# Side-chain preferences of a minibinder against Immunity protein 35

The target was an Immunity protein 35 domain-containing protein from Burkholderiaceae.

Target sequence: MVYSQDRQIGGSMDITRDQALQLVREYLDQMDSTESTGGYAVVEGKTIEKQYGWVFVFNSKKYLETGNIIFSLGGNGPIIVERENGRLHQLGSALSLQDSVRQFEEANGFDCQ

Starting binder sequence: MPTREEVRKEMKKQLRKQARKKGVDPERAEEFAEPLVDFWMGGFSALLSVVDIVKFFIRKMAQ

The predicted pose of the binder on its target:
């Protein structure tokens, strides 16, 4: 169970930020990595809370541990988790963070929130 | 998060460094810094670091 144990999920009870964060961590743990990235982790200080869920930002573990630009990612679009259902959406990196999130919100009917 | 200019400077440095290791002309390799930064920043879906991209590119030049 990636959520809290023995809890109802979906429709009647929103997930918490910690549950959403855990979903993102598990998603990132399954992605292929290189020696130069060493895996991926959420940059928790940059998480944006929305009425519909959260926008998580991530980078390579090596970049976060060392601060060395050579390990920084370029294709790491943000990850949105919806609070009602725990659905995870990894966005593209072609746009800025703000523009990517706005595009997602417009396409999915969240743009007023 | 690093700025485009910070990444560009590091990209140039890494291109010269990796080129020398592989017997590729460092000055010629360095000319590709701008398009590699664009590749790194753009809509590329693979999760690659700066050094990953440079190593891949230099490996191709050395072939």
């Amino acid at each position: 169970m990636v959520y809290s144990q023995d809890r109802q999920i979906g429709g009647s009870m929103d997930i918490t930020r910690d549950q959403a964060l855990q979903l993102v961590r598990e998603y990132l743990d399954q992605m292929d990595s290189t020696e130069s990235t060493g895996g991926y982790a959420v940059v928790e200080g940059k998480t944006i809370e929305k009425q519909y869920g959260w926008v998580f930002v991530f980078n390579s573990k090596k970049y976060l541990e060392t601060g060395n630009i050579i390990f920084s990612l370029g294709g790491n679009g943000p990850i949105i988790v919806e609070r009602e259902n725990g659905r995870l959406h990894q966005l593209g990196s072609a746009l800025s963070l703000q523009d990517s999130v706005r595009q997602f919100e417009e396409a999915n009917g969240f743009d007023c929130q | 998060m690093p700025t485009r200019e910070e990444v560009r400077k590091e990209m140039k440095k890494q291109l010269r460094k990796q080129a020398r290791k592989k017997g590729v002309d460092p000055e010629r390799a360095e000319e590709f810094a701008e398009p590699l930064v664009d590749f790194w920043m753009g809509g590329f879906s693979a999760l690659l670091s700066v050094v990953d991209i440079v190593k891949f590119f230099i490996r191709k030049m050395a072939q």

All structures and changes in binding described here were computed rather than measured.

## The binder's central loop and flanking helices

In the first trial, K9R/W40H/A46P/L48M was predicted to strengthen binding and became the template, the design on which further substitutions were made. Binder His40 kept the tryptophan's packing against target Leu73 and Gly74, without its hydrogen bond to the Ser72 backbone. Met48 preserved a main-chain bond to target Gly74, while Arg9 made no lasting contact. Pro46 only grazed the target and may have stiffened the loop, although its effect was not isolated.

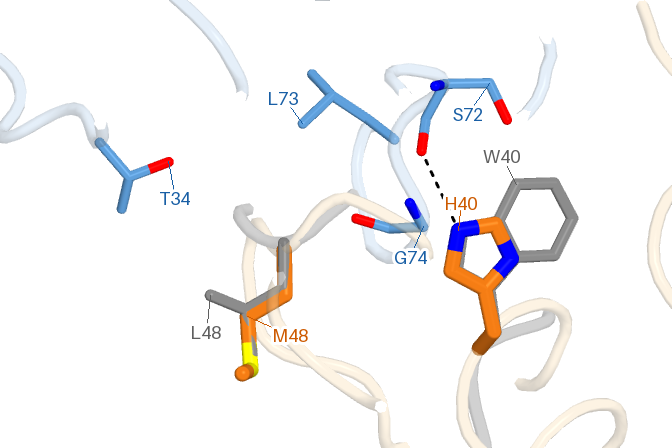
W40H and L48M near target Ser72, Leu73 and Gly74, with old side chains in gray, new ones in orange and target residues in blue. The close-ups each come from a single predicted structure, whose polar contacts are dashed; the text counts only contacts that most of the models share.

The modelled interface improved with E10A/V51E, and both substitutions were retained. Binder Ala10 still met target Ile69 but no longer reached Ile70. In the third helix, Glu51 kept the valine's contacts and added a hydrogen bond to target Ser36, whose hydroxyl suits a carboxylate. Binder Asp52 lost its own bond to that serine, so the gain was not simply an extra bond.

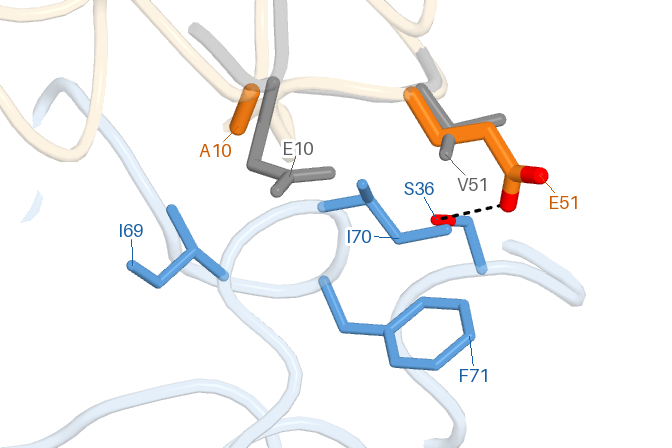
V51E and E10A beside target Ser36, Ile69 and Ile70.

E5K/G43P/F44K/I53T came out ahead in the prediction and became the template. Binder Pro43 settled against target Ala94, which the glycine had only brushed, while the other substituted positions made no stable contact. Elsewhere, binder Pro2 gained packing against target Ser72 and His40 lost it against Leu73. The ring of Pro43 plausibly supplied both a small nonpolar surface and a less flexible loop.

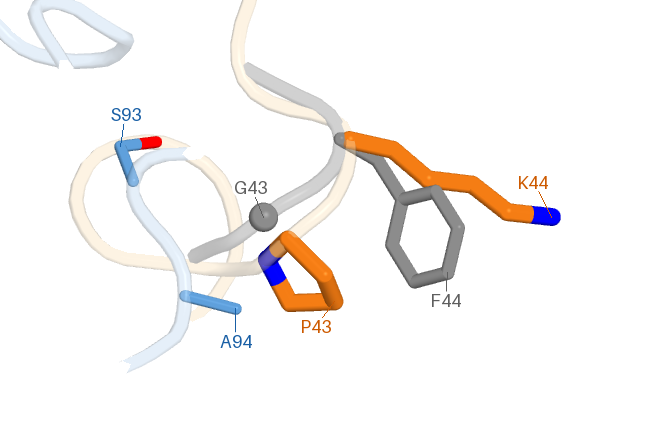
G43P and F44K with target Ser93 and Ala94.

## The binder's amino terminus and loop contacts

P2K/E6L/H40E/S49L was expected to be a much weaker binder and was discarded. In the template, Pro2 and Glu6 lay against target Ile69, His40 bonded to the target's Gly74 backbone, and Ser49 bonded to target Ser36. Leucine could not replace that serine's hydroxyl, but the variant could not be placed reliably, leaving its contacts unknown.

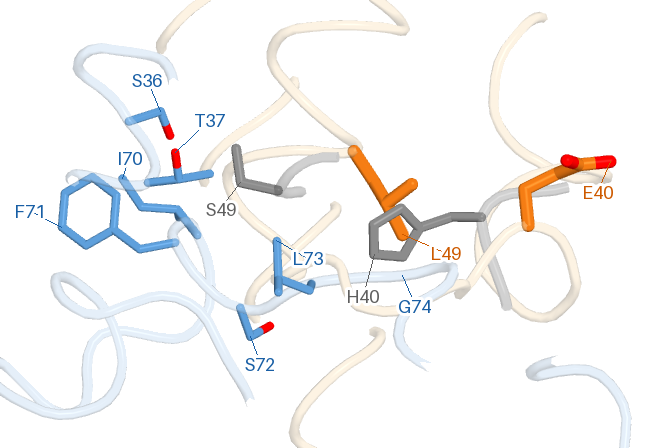
S49L and H40E laid onto the template's pose, near target Ser36, Phe71 and Gly74.

With P2Q/E6D/E51D/D52L, the modelled interface deteriorated sharply, and the template stood. Binder Gln2 and Asp6 scarcely reached target Ile69. The shorter Asp51 lost the hydrogen bond to target Ser36, and nonpolar Leu52 lost the one to Thr34. Packing and polar contacts thus suffered together, and either could have accounted for the decline.

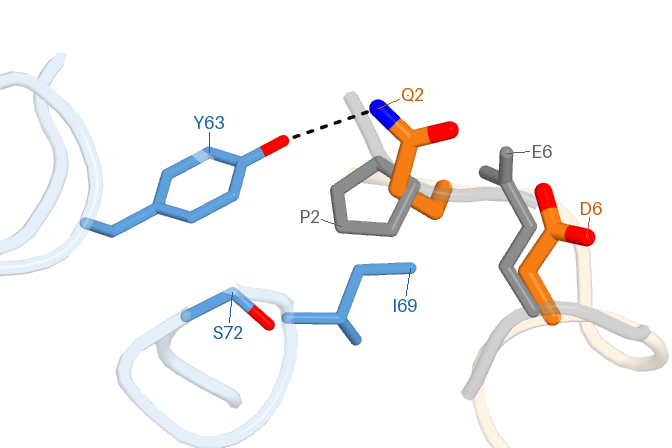
P2Q and E6D near target Tyr63, Ile69 and Ser72.

M1G/P46L/L47A/D52N was predicted to weaken binding and was not kept. Binder Leu47 had nestled among target Met31, Tyr40, Phe58, Leu73 and Asn76, a largely hydrophobic pocket. Alanine gave up this packing, and its main-chain bonds to target Gly74 and Gly75 apparently did not compensate. Asn52 still bonded to target Thr34, while binder positions 1 and 46 remained peripheral.

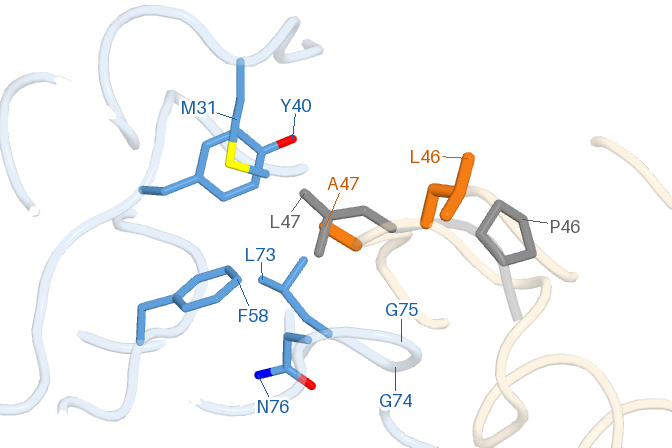
L47A and P46L with target Met31, Tyr40, Phe58 and Gly74.

P2L/A10L/P43N/S49Q fell far behind in the prediction and was set aside. Binder Asn43 gained a hydrogen bond to the target backbone at Ser93, as did Gln49 at Ser36 and Phe71. However, Leu2 lacked the proline's contacts with target Tyr63 and Ser72, and binder Glu51 and Asp52 lost their bonds to Ser36 and Thr34. The longer glutamine may have made its new bonds at its neighbours' expense.

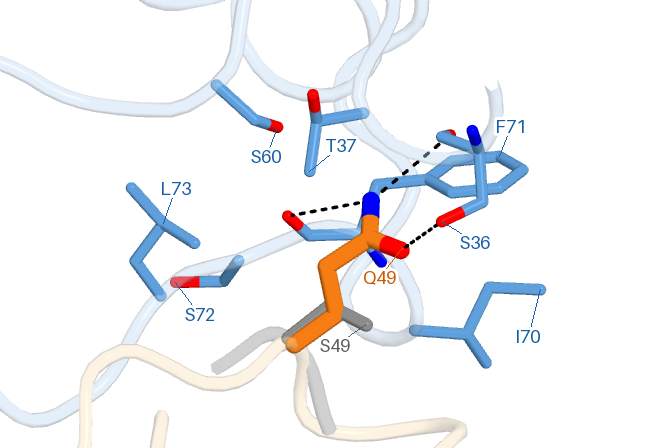
S49Q among target Ser36, Thr37 and Phe71.

## The target segment from Ile69 to Gly74

E6W/V50I left predicted binding about the same, and the template was retained. Binder Ile50 added packing against target Ile69 while preserving the main-chain bonds to Ile70 and Ser72. Trp6 only skimmed Ile69, however, and binder Pro2 lost contact with target Tyr63, so small gains and losses may have cancelled.

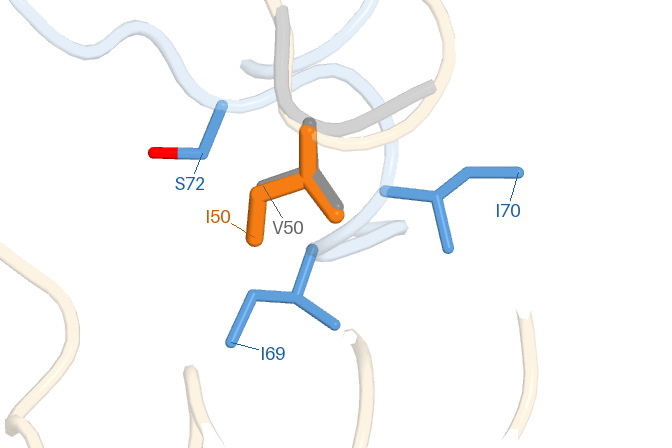
V50I beside target Ile69, Ile70 and Ser72.

A10E/H40F came out level in the prediction and was not adopted. Binder Glu10 regained contact with target Ile70, and Phe40 traded the histidine's hydrogen bond to the Gly74 backbone for packing against target Leu73. This suggested that either kind of ring could serve at binder position 40, and that alanine was not essential at position 10.

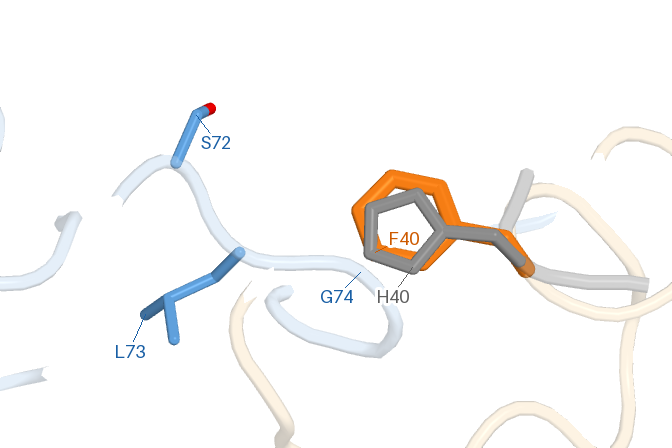
H40F alongside target Ser72, Leu73 and Gly74.

## The polar patch around target Ser36

Q14F/M48L/S49V/E51M was predicted to weaken binding greatly and was dropped. It removed both binder side chains that hydrogen-bonded to target Ser36, those of Ser49 and Glu51, and enlarged the residue at position 14, beside target Ile70. Loss of the polar partners was a plausible cause, but no dependable model of the complex emerged to support it.

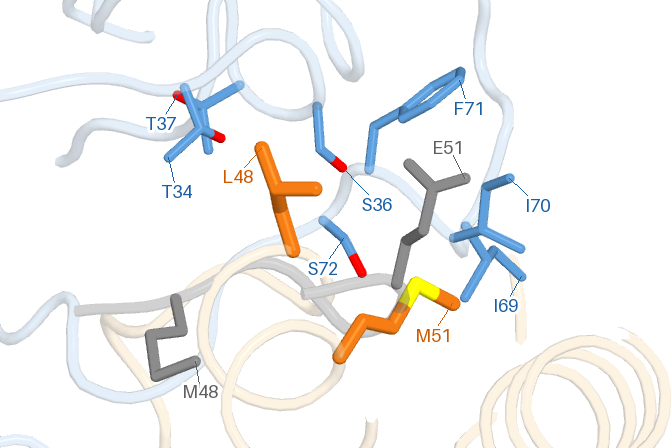
M48L and E51M superimposed on the template's pose, with target Thr34, Ser36 and Ile70.

The modelled interface deteriorated markedly under P46S/S49V, which was also rejected. Binder Val49 packed against target Ser36, Thr37, Phe71 and Ser72 but could not form the serine's hydrogen bond, and Leu47 lost contact with target Tyr40. Covering polar groups without offering them a partner may have been costly, as may the flexibility introduced by removing binder Pro46.

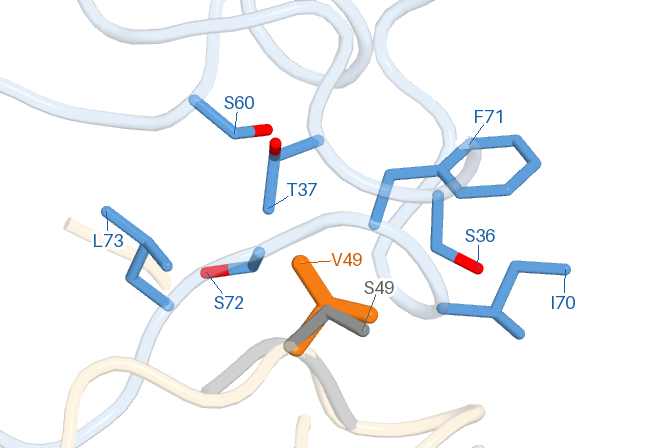
S49V among target Ser36, Thr37, Phe71 and Ser72.

A10L/M41L/E51K/D52N was expected to be a far weaker binder and did not replace the template. Binder Leu10 added contact with target Ile70, and Leu41 remained marginal. Meanwhile, Lys51 and the unchanged Ser49 lacked the bonds to target Ser36, and Asn52 lacked the bond to Thr34. Extra nonpolar contact seemed a poor exchange for this network.

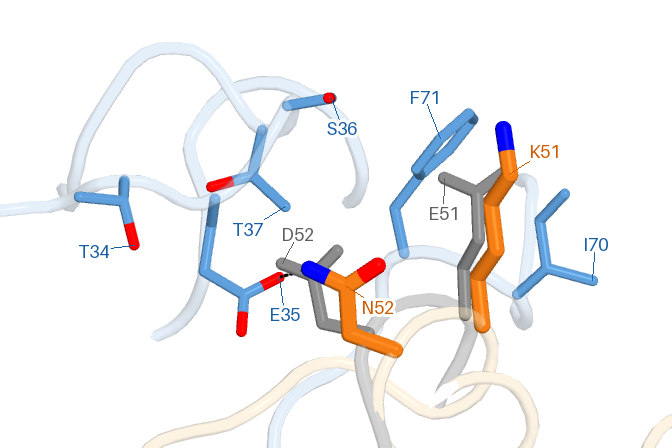
E51K and D52N near target Thr34, Glu35 and Ser36.

A10E/S45I/M48K/S49A came out far behind in the prediction and was discarded. Its position on the target was too uncertain to read contacts from. Because Glu10 had been tolerated earlier, the binder loop was the likelier source: Ala49 lacked the hydroxyl for target Ser36, while Ile45 and Lys48 brought bulk and charge to positions near target Gly74.

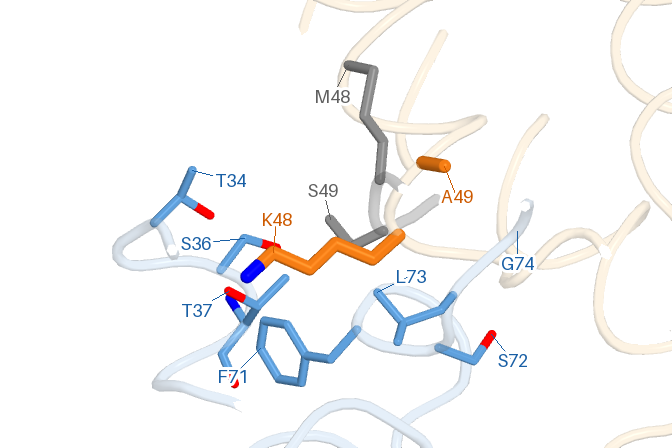
S49A and M48K overlaid on the template's pose, near target Ser36, Phe71 and Gly74.

## The target's Phe58 pocket and the polar patch

Binding was predicted to weaken with L47A/M48I/S49N/E51K, so the template stayed. Binder Ala47 again vacated the hydrophobic pocket, although its backbone bonded to target Tyr40. Ile48 kept the main-chain bond to target Gly74, and Asn49 bonded to Ser36 and Thr37. Lys51 gave up its Ser36 bond as binder Asp52 gained one. With the polar patch still engaged, lost pocket packing was the simplest explanation.

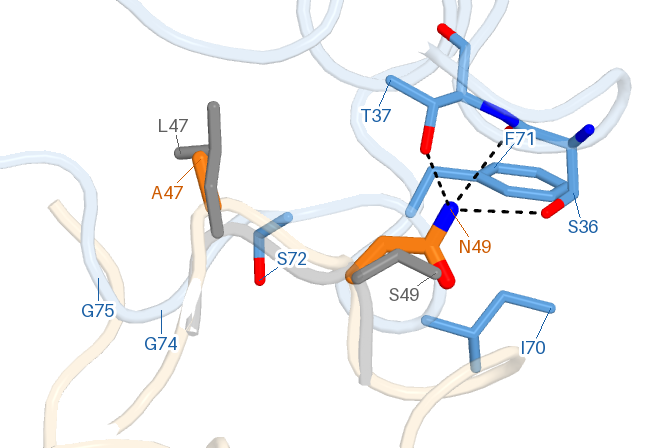
S49N and L47A with target Ser36, Thr37, Gly74 and Gly75.

S49T/E51K made no appreciable difference to predicted binding and was not carried forward. Binder Thr49 kept the hydrogen bond to target Ser36, and Asp52 bonded to that residue in place of Glu51. Threonine resembles valine in shape but carries a hydroxyl, so the contrast with the Val49 variants pointed to that group, although the accompanying substitutions differed.

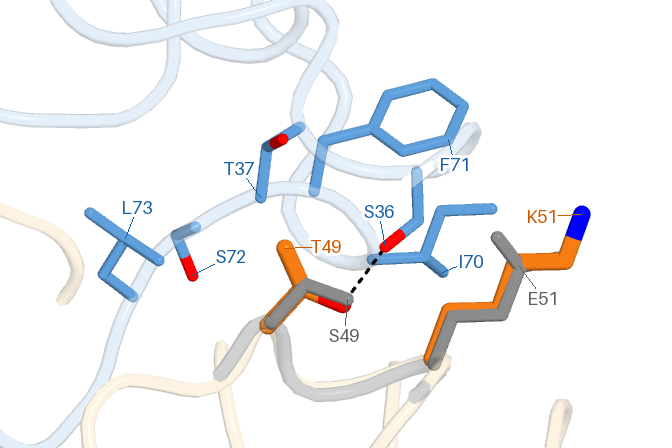
S49T and E51K beside target Ser36, Thr37, Ile70 and Phe71.

With Q14S/L47F/E51R/D52Q, the modelled interface deteriorated severely, and none of the substitutions was kept. Binder Phe47 remained in the pocket and reached target Gln90, but no longer packed against Tyr40 or Leu73. Ser14 lost contact with target Ile70. Binder Gln52 bonded to target Ser36 instead of Thr34, while positions 49 and 51 lost their Ser36 bonds. The decline therefore could not be assigned to the larger ring alone.

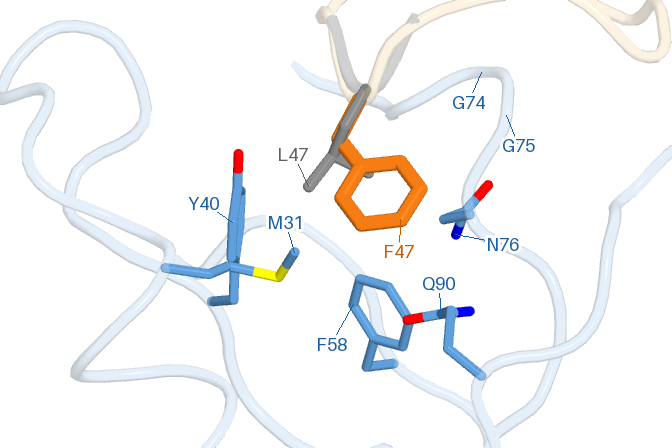
L47F among target Met31, Tyr40, Phe58 and Gln90.

M1R/L47Q/M48F/E51Y was expected to bind about as well as the template, which remained in place. Unlike alanine, binder Gln47 still packed against target Phe58 and Asn76, and it hydrogen-bonded to Gln90. Phe48 and Tyr51 preserved their main-chain bonds, while Arg1 brought a like charge close to target Lys46. New bonds from binder His40, Gly42 and Ser45 may have offset that repulsion and the reduced hydrophobic contact.

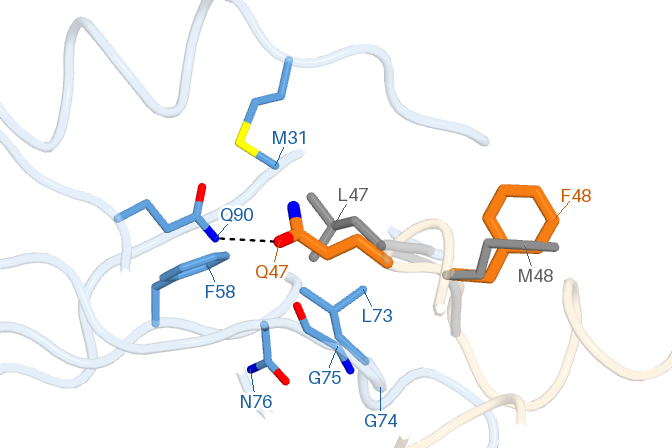
L47Q and M48F near target Phe58, Gly74, Asn76 and Gln90.

Predicted binding was essentially unchanged by V7I/E51K, which was not adopted. Binder Ile7, like the valine, hardly reached target Ile69. Lys51 retained its packing and its main-chain bond to target Ile70, while binder Asp52 again took over the Ser36 bond. A negative charge at position 51 thus appeared dispensable when its neighbours were intact.

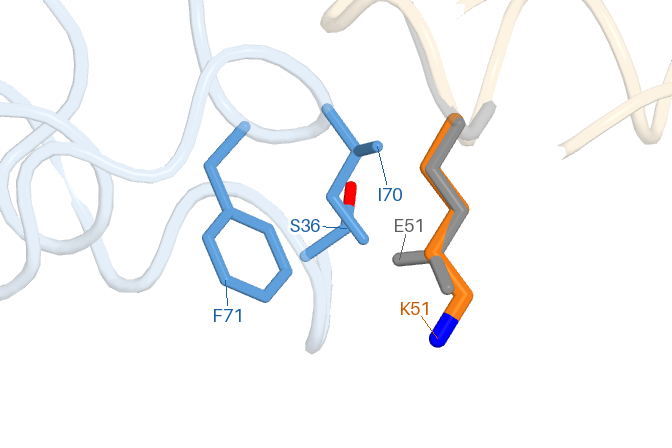
E51K with target Ser36, Ile70 and Phe71.

## The interface as a whole

The best design was the template from the third trial, carrying E5K/K9R/E10A/W40H/G43P/F44K/A46P/L48M/V51E/I53T. It was expected to be a much stronger binder than the starting design, and its interface was modelled with confidence.

Final binder sequence: MPTRKEVRRAMKKQLRKQARKKGVDPERAEEFAEPLVDFHMGPKSPLMSVEDTVKFFIRKMAQ

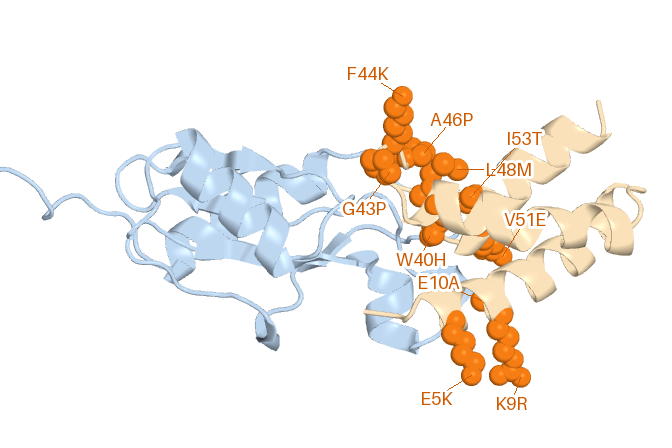
The whole final complex, with the target in pale blue, the binder in pale orange and side chains that differ from the start as orange spheres.

The predictions favored an interface carried by binder residues 47 to 52. Positions 48, 50 and 51 held target Gly74, Ser72 and Ile70 through main-chain bonds and allowed some side-chain variety: methionine or phenylalanine at 48, valine or isoleucine at 50, and glutamate, lysine or tyrosine at 51. Position 47 was best served by a side chain that reached target Phe58, such as leucine or, in one combination, glutamine. The polar patch favored a small hydroxyl-bearing residue, serine or threonine, at binder position 49 for target Ser36, and aspartate at 52 for target Thr34.

Around this core, the predictions favored binder Pro2 against target Tyr63 and Ile69, a ring at binder position 40, and prolines at 43 and 46. The changes to avoid were alanine at 47, a nonpolar or long side chain at 49, and replacement of Pro2 or Asp52, even where new contacts appeared elsewhere. Because every trial combined substitutions, these preferences remained inferences from recurring patterns.